# A minibinder against a Cytophagales cyclic nucleotide-binding domain-containing protein

We start with a 66-residue helical minibinder resting against a cyclic nucleotide-binding domain-containing protein from Cytophagales, possibly just one domain of it.

Our target: MPLSAESVQAIDQIAWRRNIPKRTILQRAGDICPYFHFIEKGVGRVYYYHNEQEITAWLGFEGQIISAIDSFFTGKPTDYWIEMLEDAQICSICNTDIDWLFTHFPETERLGRLMITENYLRLDERMKLFAFHTAEQRYEILLRQFPDILQRVSLRYIASYLGITQVTLSRIRAEFRQ

Our starting design: MRRRSLAELLEELIEAAERGDEERMRETVREIKARKNKGASLIVWLIAQDIDDPENREIIIELLRE

A model of the two together, with the target as the first chain:
């Protein structure tokens, strides 16, 4: 489906492209997150604290969007932190600019629906990861999706993402090396 | 000599995908990524979601990761 030149220009006008250093906190819990961030280069982590324990909610890689969606869609403060784990290049768009875009360039609403659909399907996949799969299967699935993850994300964050301890992850990894 | 706009490149990408022209898809995505347009990669990703042929969709998505 072709976009008009005017729609392309409007999206380009509202896009905010940035270089983000490794370990930058892009979003703090307690603040409002008005942005979707598209990752052009780098890895991001969404995390929260439960009983003072740091828990990885999401890992975002190139070609994916990262955000505190509880805040982005509600306008309320988020429980999530977002940290970039590598030097990154991201493209951000704020929710009010998206509203402006849809109002003035109605054909772009289809893009919003496709974006939401894709992210909804990814949330469904994450729910199924825990509902349908053992820890070993979850690790295999993760490696298949992101073959270079072991070079990019610490084992602590991977274990937290998979809902297991680092000891359990070490045992699983030893079994695959055999 | 005028360089093609982002909109012209995006139209060419859609046309290449519709005819299954993988080499043209690769050339076009690489040219788009070399541009300084702030939203280029995001728009390519969004267009890829709307491509009917899953094989061509995957080619475009892989090229964005490069």
């Amino acid at each position: 489906m072709p976009l008009s030149a005017e729609s392309v220009q409007a999206i380009d006008q509202i896009a905010w492209r940035r270089n983000i250093p490794k370990r930058t906190i892009l979003q703090r819990a307690g603040d409002i997150c008005p942005y979707f961030h598209f990752i052009e280069k780098g890895v991001g982590r969404v995390y929260y604290y439960h009983n003072e324990q740091e828990i990885t909610a999401w890992l975002g890689f190139e070609g994916q969007i990262i955000s505190a969606i509880d805040s982005f869609f509600t306008g309320k403060p988020t429980d999530y932190w977002i940290e970039m784990l590598e030097d990154a290049q991201i493209c951000s768009i704020c929710n009010t600019d998206i509203d402006w875009l849809f109002t003035h360039f109605p054909e772009t609403e289809r893009l919003g629906r496709l974006m939401i659909t894709e992210n909804y399907l990814r949330l469904d996949e994450r729910m199924k990861l825990f509902a349908f799969h053992t820890a070993e299967q979850r690790y295999e699935i993760l490696l298949r999706q992101f073959p270079d993850i072991l070079q990019r994300v610490s084992l602590r964050y991977i274990a937290s993402y998979l809902g297991i301890t680092q000891v359990t992850l070490s045992r699983i990894r030893a079994e695959f090396r055999q | 000599m005028r360089r093609r706009s982002l909109a012209e490149l995006l139209e060419e990408l859609i046309e290449a995908a519709e005819r299954g022209d993988e080499e043209r898809m690769r050339e076009t995505v690489r040219e788009i990524k070399a541009r300084k347009n702030k939203g280029a990669s995001l728009i390519v990703w969004l267009i890829a979601q709307d491509i009917d042929d899953p094989e061509n969709r995957e080619i475009i998505i892989e090229l964005l990761r490069e």

The binder's first helix lies against the target's Pro2, Ala5 and Val8, and one of its loops hydrogen-bonds to target Asp12. Its third helix covers a largely hydrophobic patch that includes target Phe38, Ile65 and Met115, while its fourth reaches target Glu62. Every structure here, and every verdict on binding, is computed rather than measured. We compare each mutant with the current lead, the best design so far.

## Trp45→Tyr

Binder Trp45, on helix 3, touches the target's Phe38, Gly63, Ile65, Met115 and Glu118 and hydrogen-bonds to the Gly63 backbone. With tyrosine there, the mutant scores far above the start and becomes the current lead. The smaller ring keeps target Phe38, Ile65 and Met115 and finds a new hydrogen-bond partner, Asn119. Its hydroxyl probably suits this polar edge of the patch.

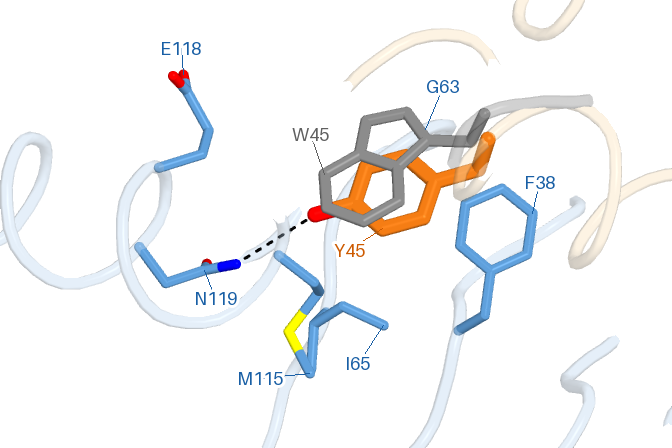
Trp45→Tyr, old side chain gray and new orange, with target Phe38, Ile65, Met115 and Asn119 in blue. Dashes in these pictures mark polar contacts in a single prediction; the text counts only contacts that most of the models share.

## Lys38→Asn

In the binder's loop, Lys38 hydrogen-bonds to target Asp12, Gln13 and Ala15. Asparagine scores about the same, so lysine stays. The Gln13 bond goes, but the other two persist and target Arg17 comes into contact, suggesting that the positive charge is dispensable.

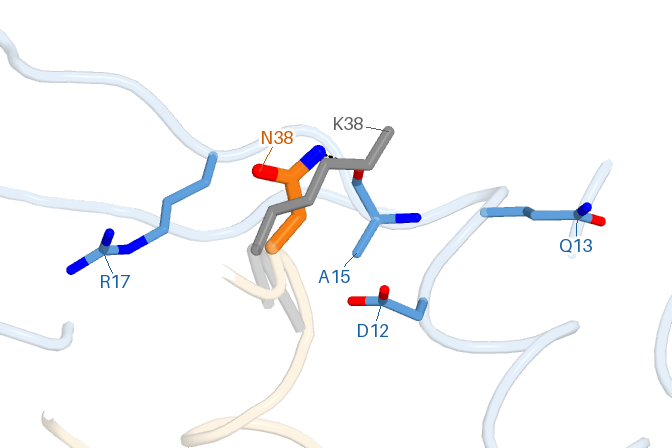
Lys38→Asn beside target Asp12, Gln13, Ala15 and Arg17.

## Asp50→Glu

Binder Asp50, on helix 3, forms a salt bridge with target Arg110 and leans on Leu114. Lengthening it by one carbon brings a large predicted loss. Glutamate keeps both contacts and adds target Leu111, but binder Ile14 leaves target Pro2. Perhaps the extra length shifts the binder; the local contacts don't explain the drop.

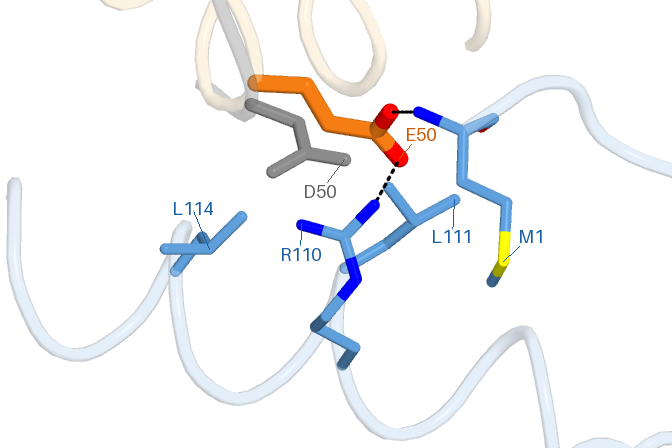
Asp50→Glu with target Arg110, Leu111 and Leu114.

## Leu42→Ser + Ile43→Val

On helix 3, Leu42 sits against the target's Phe38, Cys91 and Ile93, and binder Ile43 against target Ile11. The serine-valine mutant scores far below the current lead. Its placement is too uncertain to read contacts from. Putting a small polar residue on a greasy surface is a plausible cause, though we can't separate the edits.

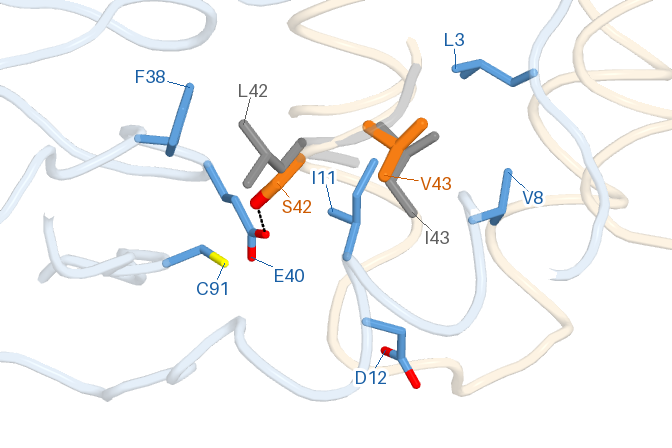
Leu42→Ser + Ile43→Val with target Ile11, Phe38 and Cys91.

## Leu10→Met

Binder Leu10, on helix 1, touches target Val8. What does methionine do? It gives a large predicted loss. It keeps Val8 and reaches target Leu3, yet binder Ala7 loses Val8 and binder Leu46 loses target Leu111. The longer chain may unsettle how both helices sit.

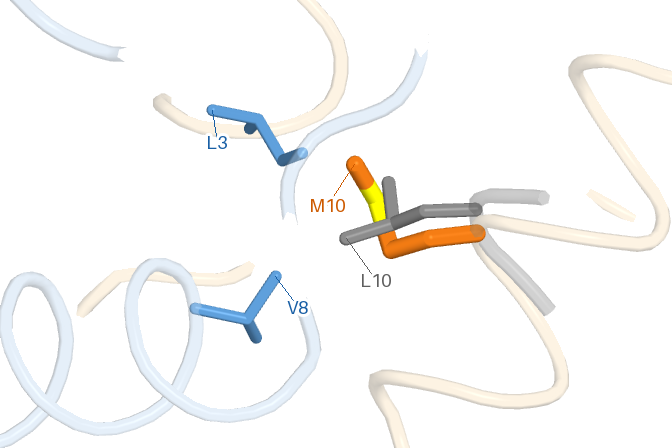
Leu10→Met near target Leu3 and Val8.

## Leu6→Val + Ala7→Asn

Both of these helix 1 residues touch target Val8, and Ala7 also meets target Ala5. As valine and asparagine, they score below the current lead. Asn7 hydrogen-bonds to the backbone of target Leu3 but leaves Val8, as does binder Leu10, and binder Asn37 releases target Asp12. The new bond apparently doesn't repay those losses.

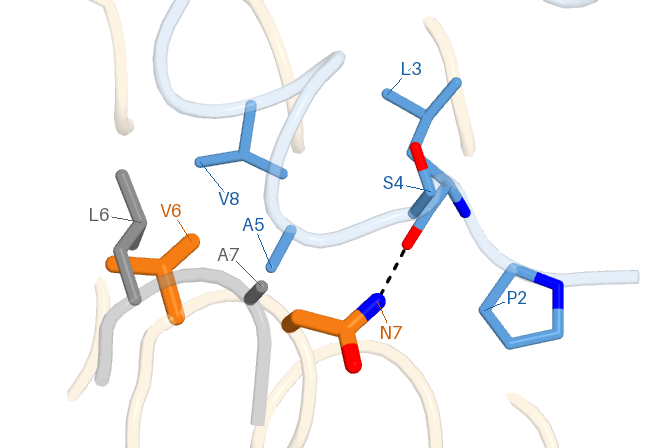
Leu6→Val + Ala7→Asn facing target Leu3, Ala5 and Val8.

## Glu11→Val + Leu64→Asn + Arg65→Leu

Binder Glu11, on helix 1, rests on target Pro2. On helix 4, Leu64 grazes target Phe38, and Arg65 hydrogen-bonds to the backbone of target Glu62. Together the three edits give a predicted loss. Leu65 touches target Glu62 and Gly63 without that bond, while Val11 only brushes Pro2 and binder Ile14 loses it. Either region could be responsible.

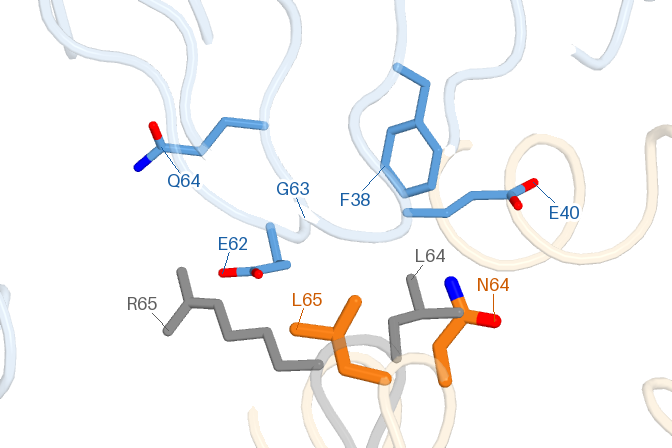
Leu64→Asn + Arg65→Leu with target Phe38, Glu62 and Gly63.

## Leu6→Gln + Leu46→Val

Binder Leu6 touches target Val8, and Leu46, on helix 3, touches target Leu111 and Met115. With glutamine and valine, we land far below the current lead. Those contacts survive, and Val46 adds target Leu114, but binder Ala7 and Ile14 lose target Val8 and Pro2, respectively. Glutamine's polarity or valine's poorer fit to a helix might be the cause.

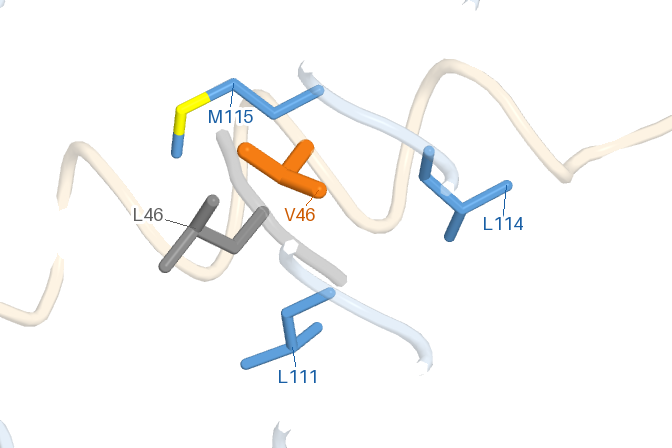
Leu46→Val among target Leu111, Leu114 and Met115.

## Glu18→Ala + Asn37→Gln + Gln49→Leu

Binder Glu18, on helix 1, has no lasting contact with the target. Loop residue Asn37 hydrogen-bonds to target Asp12, and Gln49, on helix 3, lies against target Leu114 and Glu118. The triple mutant scores below the current lead. Gln37 lacks the Asp12 bond, and Leu49 gains target Met115 as binder Tyr45 loses it. The missing bond may matter, but no edit is isolated.

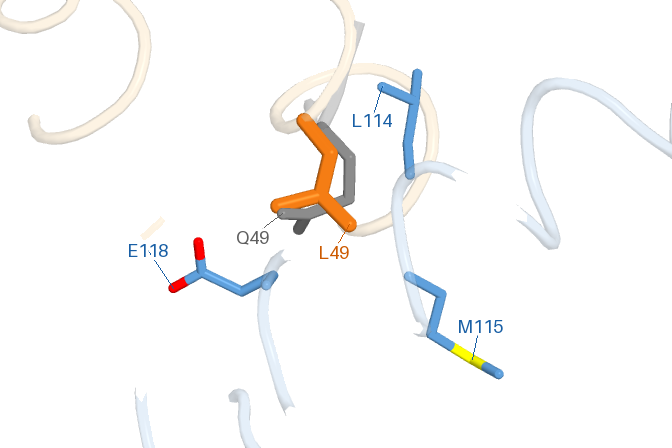
Gln49→Leu against target Leu114, Met115 and Glu118.

## Gly39→Ser

Binder Gly39 hydrogen-bonds through its backbone to target Asp12. Serine leaves predicted binding essentially unchanged and isn't kept. It preserves that bond, adds another to Asp12 and touches target Ile11. There seems to be room in this loop, though the cost of taking a hydroxyl out of water may cancel the benefit.

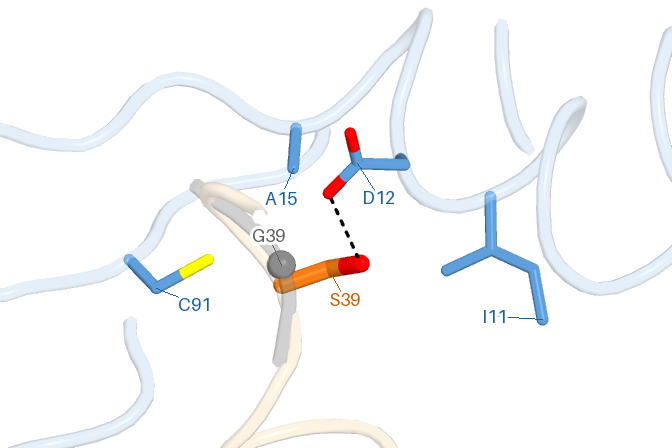
Gly39→Ser beside target Ile11 and Asp12.

## Gln49→Arg

We return to binder Gln49, against target Leu114 and Glu118, and substitute arginine. The result is a predicted loss. Arginine touches the same residues but forms no salt bridge with Glu118, so its charge probably sits uncompensated beside a hydrophobic surface.

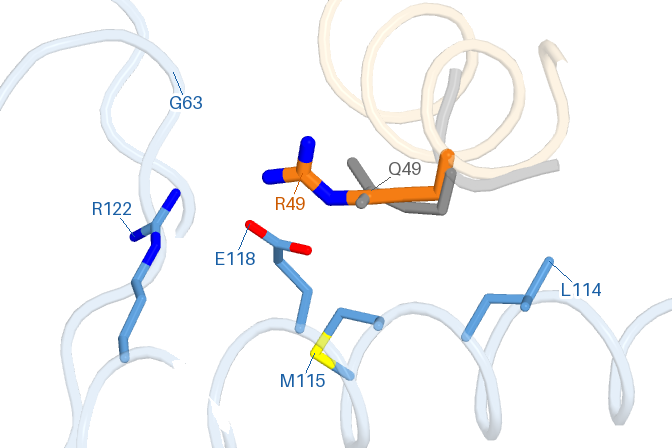
Gln49→Arg with target Leu114, Glu118 and Arg122.

## Leu42→Phe + Tyr45→Phe

Binder Leu42 touches target Phe38, Cys91 and Ile93, while binder Tyr45 hydrogen-bonds to target Asn119. Phenylalanine at both positions scores below the current lead. Phe42 trades target Cys91 for Ile11, and Phe45 keeps the ring's packing but loses the hydrogen bond. That fits a useful role for the hydroxyl, although bulk at position 42 could also hurt.

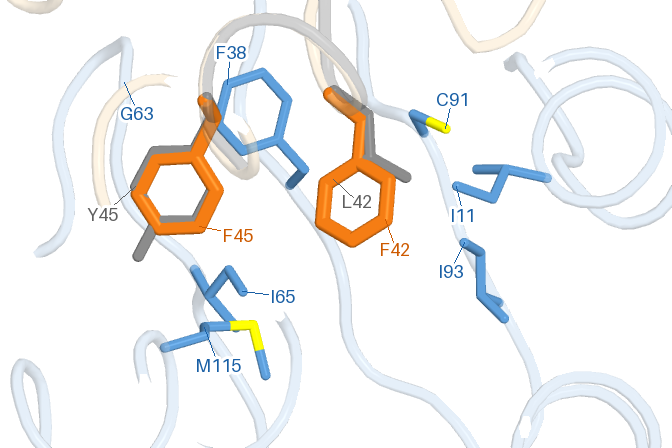
Leu42→Phe + Tyr45→Phe with target Ile11, Phe38, Ile65 and Met115.

## Gly39→Ala + Ile61→Met

Binder Gly39 offers just its backbone bond to target Asp12, and Ile61, on helix 4, makes no consistent contact. Alanine and methionine together bring a predicted gain, and both join Tyr45 in the current lead. Ala39 keeps the bond and nestles against target Ile11 and Asp12, while Met61 reaches target Gly63. Added nonpolar packing at either site could account for it.

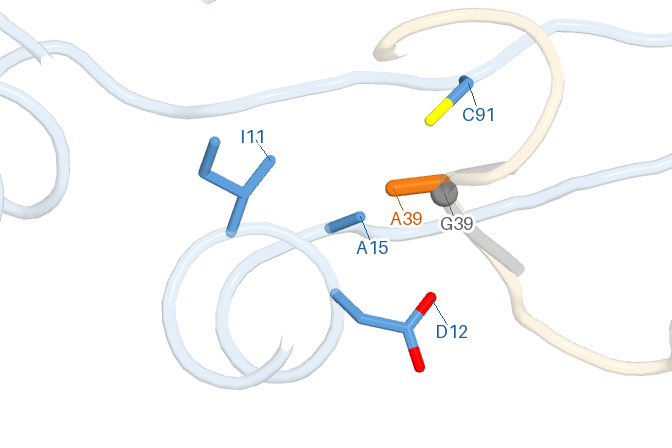
Gly39→Ala beside target Ile11, Asp12 and Ala15.

## Ser41→Tyr

Binder Ser41, on helix 3, touches target Glu40. The tyrosine mutant scores below the current lead. The ring finds no new partner, and although the loop gains polar contacts, helix 1 loses packing against target Val8 and Pro2. The added bulk may tilt the binder in this setting.

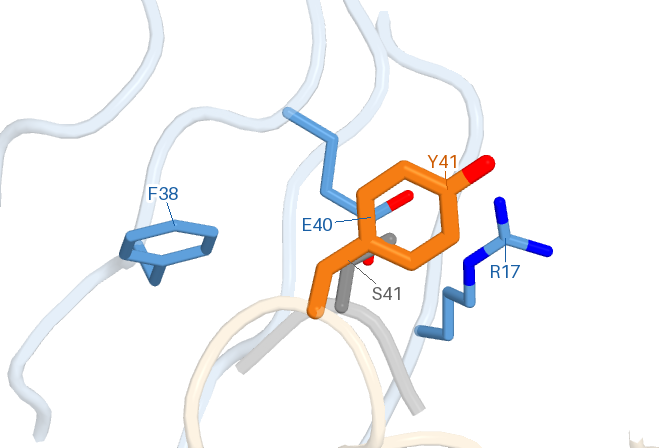
Ser41→Tyr near target Arg17, Phe38 and Glu40.

## Glu11→Gln

Binder Glu11 rests on target Pro2, and glutamine removes its charge. The mutant scores roughly level with the current lead, so glutamate stays. The Pro2 contact remains, suggesting that it depends little on charge.

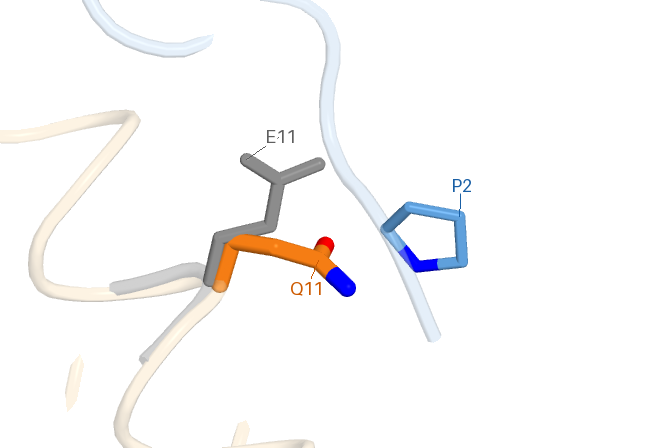
Glu11→Gln next to target Pro2.

## Ser41→Tyr + Ile43→Leu + Gln49→Leu

Along the binder's helix 3, Ser41 touches target Glu40, Ile43 touches target Val8 and Ile11, and Gln49 touches target Leu114 and Glu118. This combination scores above the current lead and replaces it. Tyr41 now reaches target Phe38 as well as Glu40, Leu43 keeps only Ile11, and Leu49 adds target Met115.

Remember that Tyr41 alone gives a predicted loss, as does Leu49 in different company. Perhaps Leu43 lets the helix settle so that both pack well, but the credit belongs to the set.

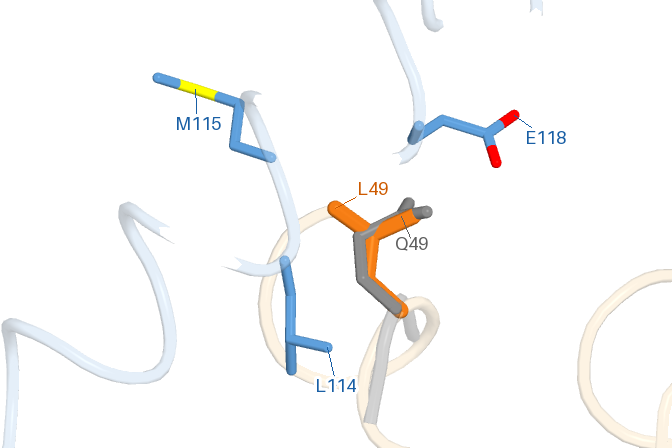
Gln49→Leu with target Leu114, Met115 and Glu118.

## Trp45→Tyr + Gly39→Ala + Ile61→Met + Ser41→Tyr + Ile43→Leu + Gln49→Leu

These six edits make our best design, which scores far above the start and has a confidently predicted interface.

Its sequence: MRRRSLAELLEELIEAAERGDEERMRETVREIKARKNKAAYLLVYLIALDIDDPENREIIMELLRE

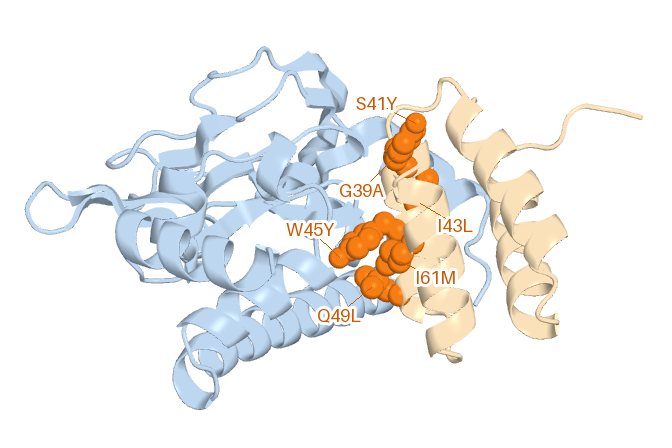
The final complex, target pale blue and binder pale orange, with side chains that differ from the start as orange spheres.

So what does this target want? The predictions favor a hydrophobic face on binder helix 3, with leucines at 42, 43, 46 and 49 covering target Ile11, Phe38, Leu111 and Met115. Their clearest preference is tyrosine at 45, whose ring packs while its hydroxyl reaches target Asn119. Tyrosine at 41 is favored only alongside Leu43 and Leu49.

Around that core, they favor a short aspartate at binder position 50 facing target Arg110, and a loop that holds target Asp12 through Asn37 and its own backbone. Alanine at 39 is favored together with methionine at 61. Helix 1 does best with Leu6, Ala7, Leu10 and Ile14 seated on target Val8 and Pro2, while the charges at binder positions 11 and 38 appear optional.

The predictions argue against longer side chains at 10 and 50, arginine at 49 and, less certainly, smaller ones at 42 and 46. Be wary of any new contact that comes at the cost of helix 1's packing.